# Shaping a minibinder for an acyl-CoA thioesterase

Target, an acyl-CoA thioesterase from Aliikangiella: MDAFNHINNTVYFRYFENARIEYFERTNINALMQKTKIGPILGETECKYLAPLTYPDKITVGAKVTEIKEKRFSQHYEVFSHKMNKVVAKGRGEIVYFNYADAQTCRIPDEILAAIDRLENQVAGER

Starting design, an 86-residue minibinder: QIDLEKLLRRAAETESIDVFRYLLAQLIIARKKGEISSLEMYQALLKVLKPMLQRLEERPELYSEFMVQMAKNDIAEAEEKIKELQ

Backbone model:
Amino acid sequence: MDAFNHINNTVYFRYFENARIEYFERTNINALMQKTKIGPILGETECKYLAPLTYPDKITVGAKVTEIKEKRFSQHYEVFSHKMNKVVAKGRGEIVYFNYADAQTCRIPDEILAAIDRLENQVAGER
Amino acid sequence: QIDLEKLLRRAAETESIDVFRYLLAQLIIARKKGEISSLEMYQALLKVLKPMLQRLEERPELYSEFMVQMAKNDIAEAEEKIKELQ
């Protein structure tokens, strides 16, 4: 937090990480990783800063999957400020599936693909 | 060739679970490539896993019991492997 009560820009990446972890929980990625040693690694991430946040604020962070490939998927993030009533940051994460037992990238498991599809369809229906 | 000093410095400086996971993966890859020994790998894994566990335990509202227990299990395994290799 800077001297003028603005939130430091690096905190947006922390917001994205929190949303990503919750997404992984809701799609059982974390549970499957514990069981199988197969799970996601963040390969790339970026943030576009649209407006500075000021403390206090209530924020909502959205995450959705925008593209799925055999061994990786992309997520889009948005940070919404309830105080300012607008999106104040957007982000992207590239998630690569990795097998820790084999030390190499791997296919996204079919059950994870199905869980992502169910979650994304549920969210789209709730718009 | 893996730069262990740089990797461990990054592990000591970061608060990001994603960065911790990336560093763990780099160590495992380096072992598979033969750039470090199994003993060196497990010793380095502990130096990444312990600060990661501390971070997970500091924010229980953000991090699930699965994540905490996985880190604890990985630490215990590394400690056991180090004893066997020494």

One part of the target site is helical, with charged R14, E17 and R20 followed by I21, N30, M33 and Q34. Another is built from strands and a loop, where F98, Y100 and A103 offer a largely nonpolar surface. The binder's helix 2 spans both parts, while its helix 4 and nearby loops meet the helical part.

All structures here are computed, and every verdict on binding is a prediction drawn from a modeled interface rather than a measurement. Each candidate is made from the running best, initially the starting design, and compared with it.

## Helix 2 across the site

Problem: The binder's I28, in helix 2, rests against the target's Y100 and A103. What follows from I to P at position 28?

Solution: The substitution is predicted to be advantageous, and this candidate becomes the running best. Proline keeps the contact with A103 but gives up Y100. Since proline usually strains a helix, the gain is surprising, and the contacts do not explain it. A more compact side chain may simply fit better.

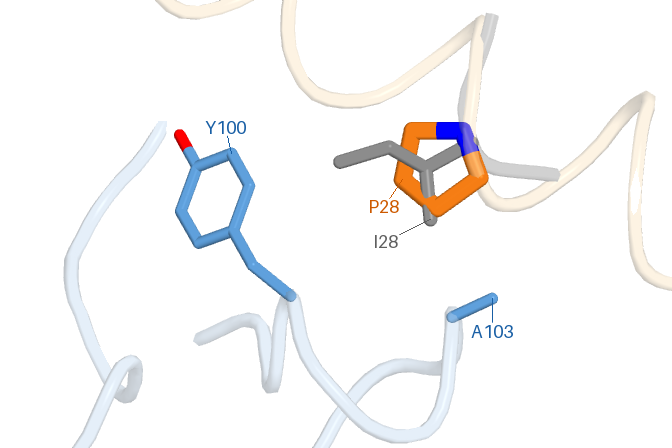
I to P at binder position 28 beside target Y100 and A103, with the old side chain gray, the new one orange and target residues blue. In every panel, a dashed line is a polar contact in that particular model; some don't hold up in repeat predictions, and the text doesn't count them.

Problem: The binder's R21 makes a hydrogen bond to the target's N30 and a backbone hydrogen bond with its Y100. How does Y do here, in the substitution R to Y at position 21?

Solution: Predicted binding is far weaker, so R21 stays. The candidate cannot be placed reliably on the target, leaving no new contacts to read. A rigid ring probably cannot reproduce the reach and hydrogen bonding of flexible arginine.

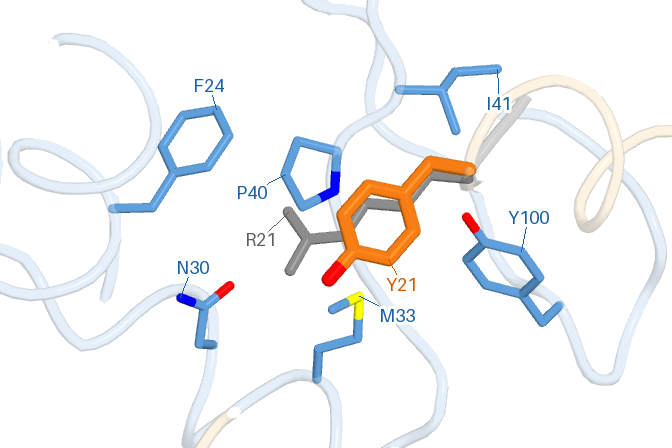
R to Y at position 21, overlaid on the earlier pose, with target F24, N30, M33, P40, I41 and Y100.

Problem: The binder's I29 lies against the target's F98 and A103. What is the effect of I to W at position 29?

Solution: This candidate is expected to be a much weaker binder and is dropped. No trustworthy bound arrangement emerges. Both residues are hydrophobic, so the likely trouble is shape: tryptophan may be too bulky to let the helix settle.

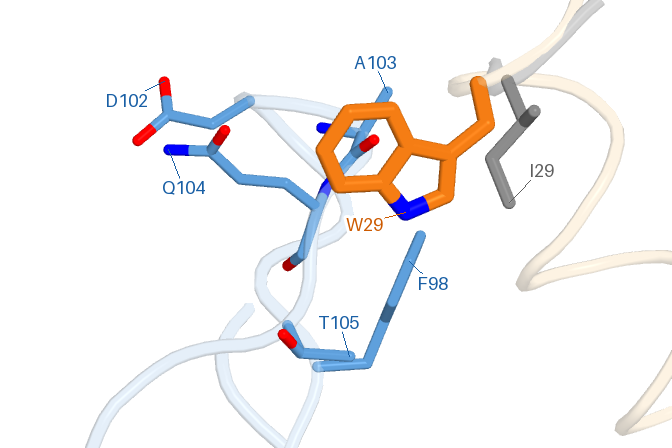
I to W at position 29, overlaid on the earlier pose, with target F98, D102, A103, Q104 and T105.

Problem: The binder's P28 touches the target's A103. How does P to A at position 28 fare?

Solution: The substitution is predicted to be damaging, and proline remains. Alanine still touches A103, and packing appears between binder R21 and target P40, binder L24 and target Y100, and binder F66 and target I21. However, binder E15 loses its salt bridge to target R14, binder R21 its backbone hydrogen bond with target Y100, and binder K32 its hydrogen bond to target Q104. The binder seems to shift, trading polar links for less useful packing.

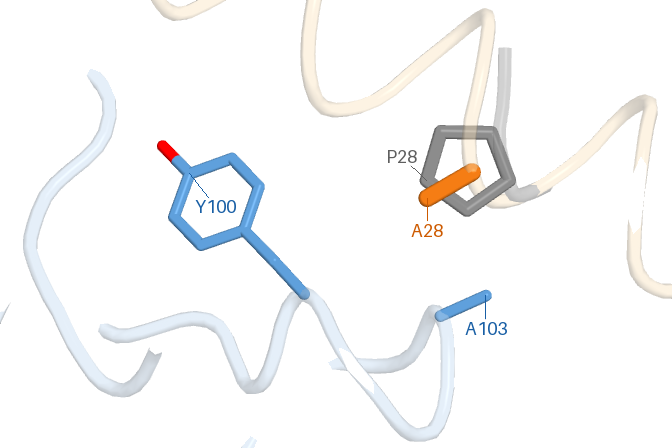
P to A at position 28, with target Y100 and A103.

## The binder's loops and neighboring helices

Problem: The binder's L62 sits in a loop against the target's N18. What does L to F at position 62 do?

Solution: Predicted binding is weaker, so leucine is kept. Phenylalanine meets the same N18, and the contacts offer no clear cause. A larger ring may have little to gain beside a polar amide.

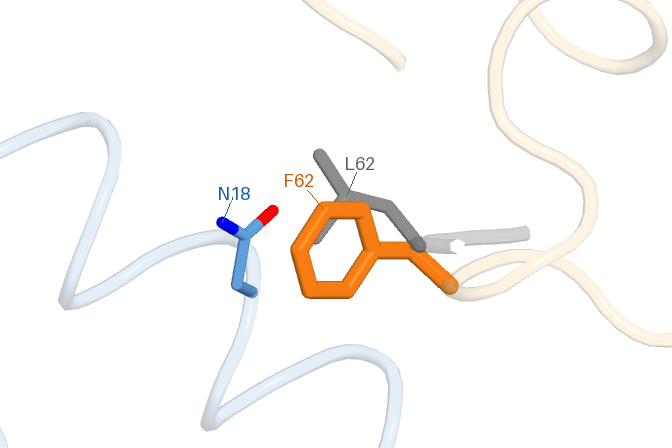
L to F at position 62, with target N18.

Problem: The binder's loop residue E15 forms a salt bridge with target R14, and its L24 in helix 2 grazes target Y100. What happens with E to W at position 15 plus L to I at position 24?

Solution: The pair is predicted to be severely damaging and is discarded. The binder's placement becomes uncertain. Tryptophan cannot form the salt bridge, and isoleucine branches close to the helix backbone, but their effects cannot be separated.

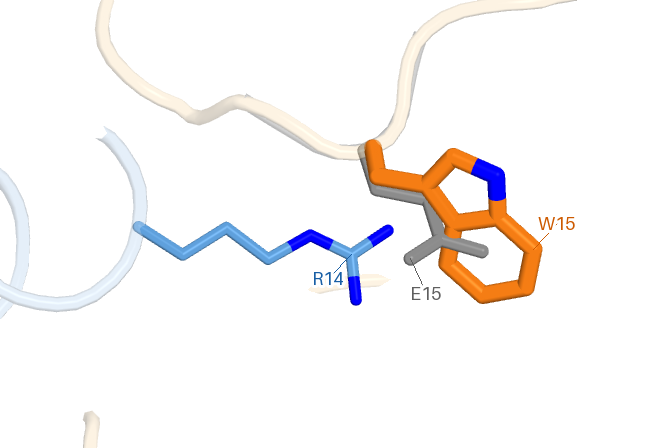
E to W at position 15, with target R14.

## Around the target's N30

Problem: The binder's R21 bonds with target N30 and Y100, while its F66 in helix 4 leans on target N30, A31 and Q34. What comes of R to D at position 21 with F to W at position 66?

Solution: A far weaker binder is expected, and the running best stands. The model finds no dependable complex. Aspartate shortens the side chain and reverses its charge, while tryptophan may crowd the target helix. Either could be responsible.

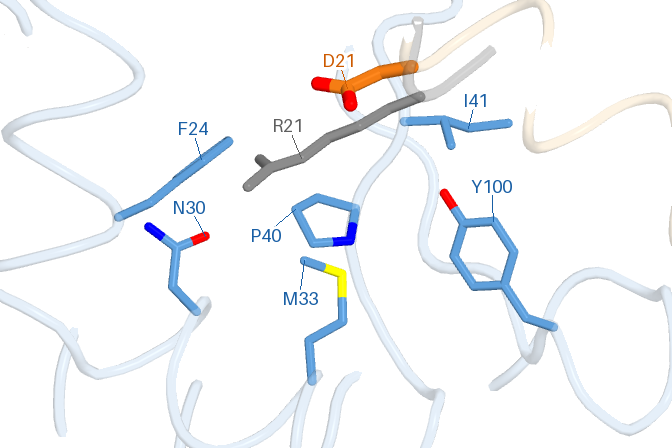
R to D at position 21, overlaid on the earlier pose, with target F24, N30, M33, P40, I41 and Y100.

Problem: With binder R21 still linked to target N30 and Y100, how does R to I at position 21 compare?

Solution: Predicted binding is much weaker, and the candidate is set aside. Its position on the target is unresolved. Although the target has nonpolar residues nearby, a hydrophobic side chain apparently cannot replace arginine's long reach and polar tip.

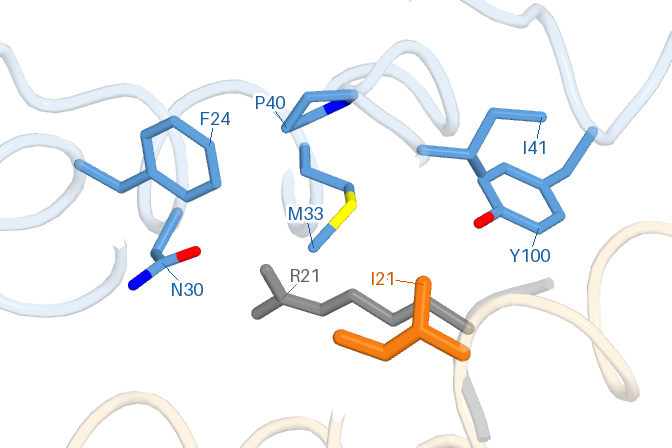
R to I at position 21, overlaid on the earlier pose, with target F24, N30, M33, P40, I41 and Y100.

Problem: The same binder arginine, hydrogen bonded to target N30 and Y100, now gives way to an amide. What results from R to N at position 21?

Solution: The substitution is predicted to be highly damaging, so arginine is retained. Again no reliable pose appears. Asparagine can donate hydrogen bonds, which suggests that polarity alone is insufficient and that length, positive charge or both matter.

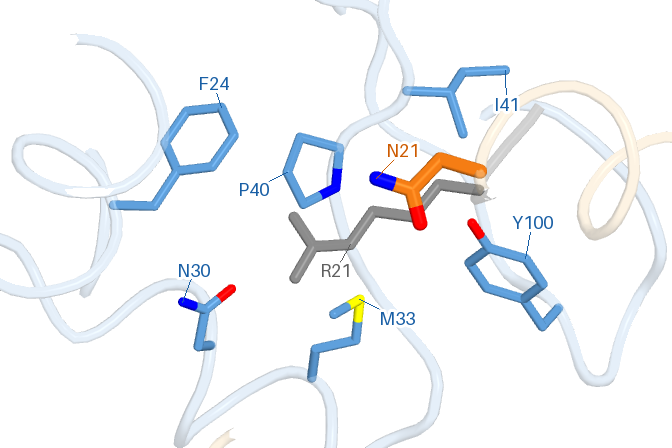
R to N at position 21, overlaid on the earlier pose, with target F24, N30, M33, P40, I41 and Y100.

## Helix 3, behind the contact surface

Problem: The binder's P51, in helix 3, has no lasting contact with the target. What is the effect of P to I at position 51?

Solution: This candidate is expected to be a stronger binder and becomes the running best, carrying P28 and I51. Isoleucine makes no lasting target contact either, and binder A25 loses its packing against target I41, so the contacts do not account for the gain. Removing proline may steady helix 3 and indirectly support the binding face.

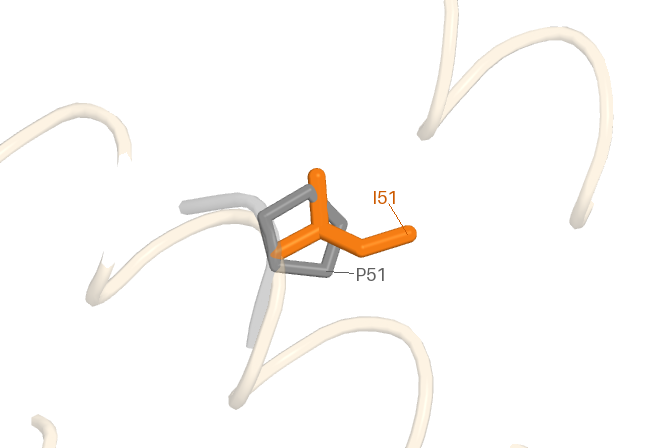
P to I at position 51, with no target residue near enough to draw.

## The face formed by helices 2 and 4

Problem: The binder's L24 brushes target Y100, and its A25 nestles against target F98 and Y100. How do L to R at position 24 and A to D at position 25 fare together?

Solution: Predicted binding is far weaker, and neither is kept. No convincing complex is modeled. Burying aspartate's charge against aromatic rings is a plausible cost, though the arginine may also contribute.

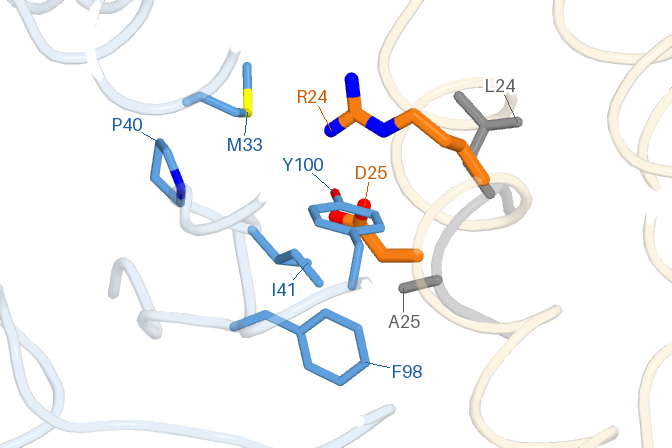
A to D at position 25 and L to R at position 24, overlaid on the earlier pose, with target M33, P40, I41, F98 and Y100.

Problem: The binder's loop residue S16 hydrogen bonds to target E17, and its M70 in helix 4 lies along target N30, M33 and Q34. What follows from S to Y at position 16 with M to E at position 70?

Solution: The combination is predicted to be very damaging and is dropped. Where the binder sits is left in doubt. Tyrosine may be too large for serine's close hydrogen bond, and glutamate puts charge where methionine supplies nonpolar packing. Neither effect is isolated.

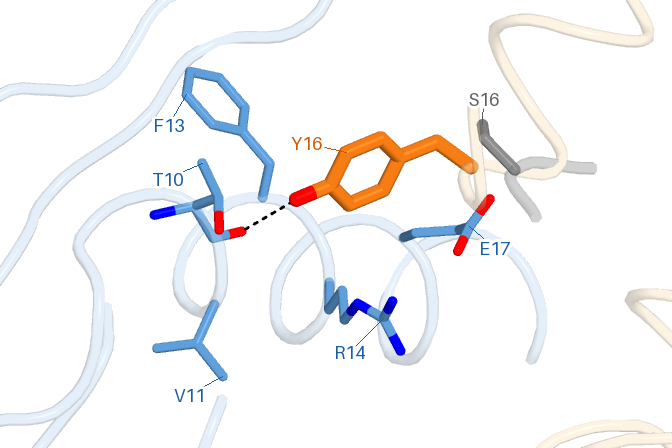
S to Y at position 16, with target T10, V11, F13, R14 and E17.

Problem: Binder R21 bonds with target N30 and Y100, and binder P28 touches target A103. What happens with R to T at position 21 and P to W at position 28?

Solution: The candidate is expected to be a much weaker binder, leaving the running best unchanged. Threonine only skims Y100, without arginine's hydrogen bonds, and tryptophan meets Y100 instead of A103. Binder Y22, I29 and F66 lose packing with target I41, A103 and Q34, respectively. Earlier candidates suggest that losing arginine could suffice, so tryptophan's share is unknown.

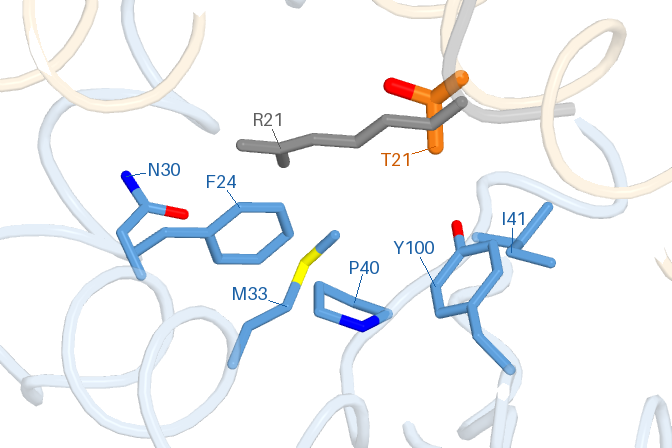
R to T at position 21, with target F24, N30, M33, P40, I41 and Y100.

## The patch at F98, Y100 and A103

Problem: On this target patch, the binder's P28 reaches only A103. What does P to V at position 28 do?

Solution: The substitution is predicted to be tolerated, with about the same result, so the running best keeps proline. Valine touches target F98, Y100 and A103, showing that broader contact need not improve predicted binding. With isoleucine and alanine each trailing proline, an intermediate size seems to suit this position.

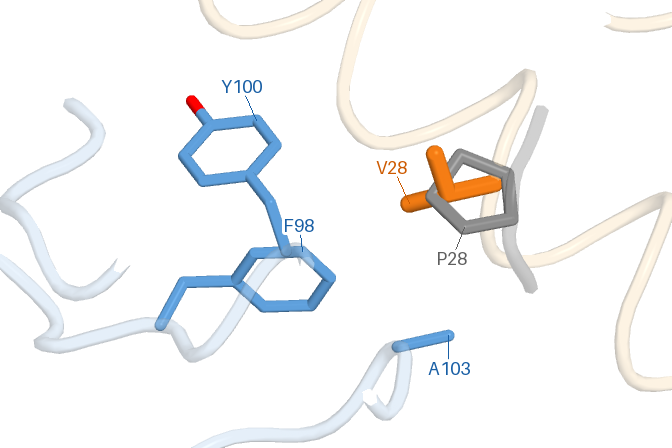
P to V at position 28, with target F98, Y100 and A103.

Problem: Binder P28 rests on target A103, while binder L49 in helix 3 has no persistent target contact. How does P to V at position 28 combine with L to N at position 49?

Solution: Predicted binding is stronger, and both substitutions enter the running best. Valine again meets target F98, Y100 and A103, while N49 has no steady partner on the target. Binder E15 gains a backbone hydrogen bond with target R14, and binder M67 gains packing on target N30. Binder F66 loses target Q34, and binder M70 loses target N30. Because valine alone is neutral, N49 appears to make the difference, at least alongside V28, perhaps by adjusting how the helices sit together.

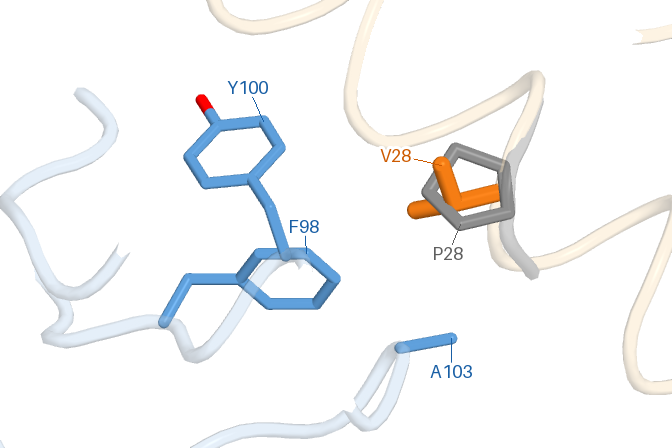
P to V at position 28 in this candidate, with target F98, Y100 and A103.

Problem: The binder's I29 presses on target F98 and A103. What results from I to V at position 29?

Solution: Predicted binding is essentially unchanged, and I29 stays. Valine keeps the same partners, although binder E15 loses its backbone hydrogen bond with target R14. This position apparently accepts a slightly smaller branched residue far more readily than tryptophan.

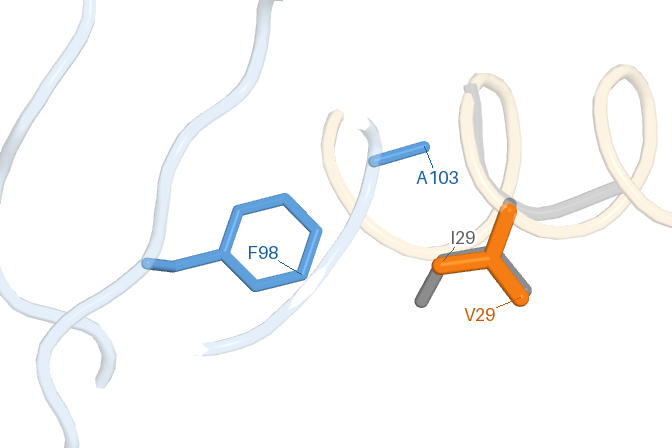
I to V at position 29, with target F98 and A103.

## The charged contacts

Problem: The binder's D18 in helix 2 forms a salt bridge with target R20, touches target L42 and E17, and makes a backbone hydrogen bond with E17 despite their like charges. Binder E77 in helix 4 forms a salt bridge with target K37. What comes of D to N at position 18 with E to D at position 77?

Solution: The pair is predicted to be strongly damaging and is not adopted. No secure placement is found. Asparagine removes the charge facing R20, and the shorter aspartate may not reach K37. Either loss could outweigh any relief from repulsion near E17.

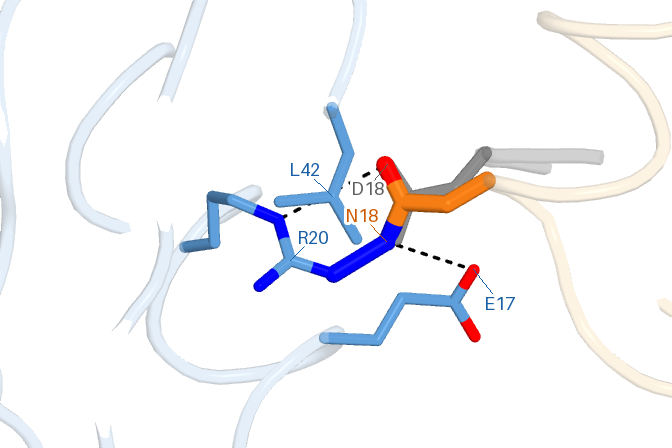
D to N at position 18, with target E17, R20 and L42.

## The whole interface

The overall best design: QIDLEKLLRRAAETESIDVFRYLLAQLVIARKKGEISSLEMYQALLKVNKIMLQRLEERPELYSEFMVQMAKNDIAEAEEKIKELQ

It differs from the start by I to V at position 28, L to N at position 49 and P to I at position 51. It is expected to be a far stronger binder than the starting design, and its interface is modeled with confidence.

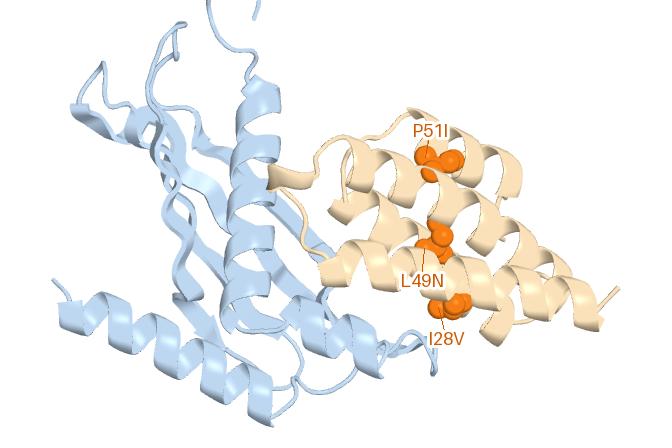
The final complex, with the target pale blue, the binder pale orange and side chains that differ from the start as orange spheres.

The predictions most clearly favor arginine at binder position 21, where it engages target N30, M33 and Y100. Tyrosine, isoleucine and asparagine each sharply weaken predicted binding there. Against target F98, Y100 and A103, they favor compact nonpolar residues: valine or proline at 28, isoleucine or valine at 29, and probably alanine at 25. They disfavor alanine at 28, tryptophan at 29 and, in the loop, phenylalanine at 62.

Less directly, since the evidence comes from paired substitutions, they favor keeping the binder's acidic E15, D18 and E77 opposite target R14, R20 and K37, its small polar S16 beside target E17, and its hydrophobic F66 and M70 against the target's helical surface. Added bulk or altered charge at these positions looks risky. Away from the contact surface, the predictions favor isoleucine over proline at binder position 51 and, alongside V28, asparagine at 49.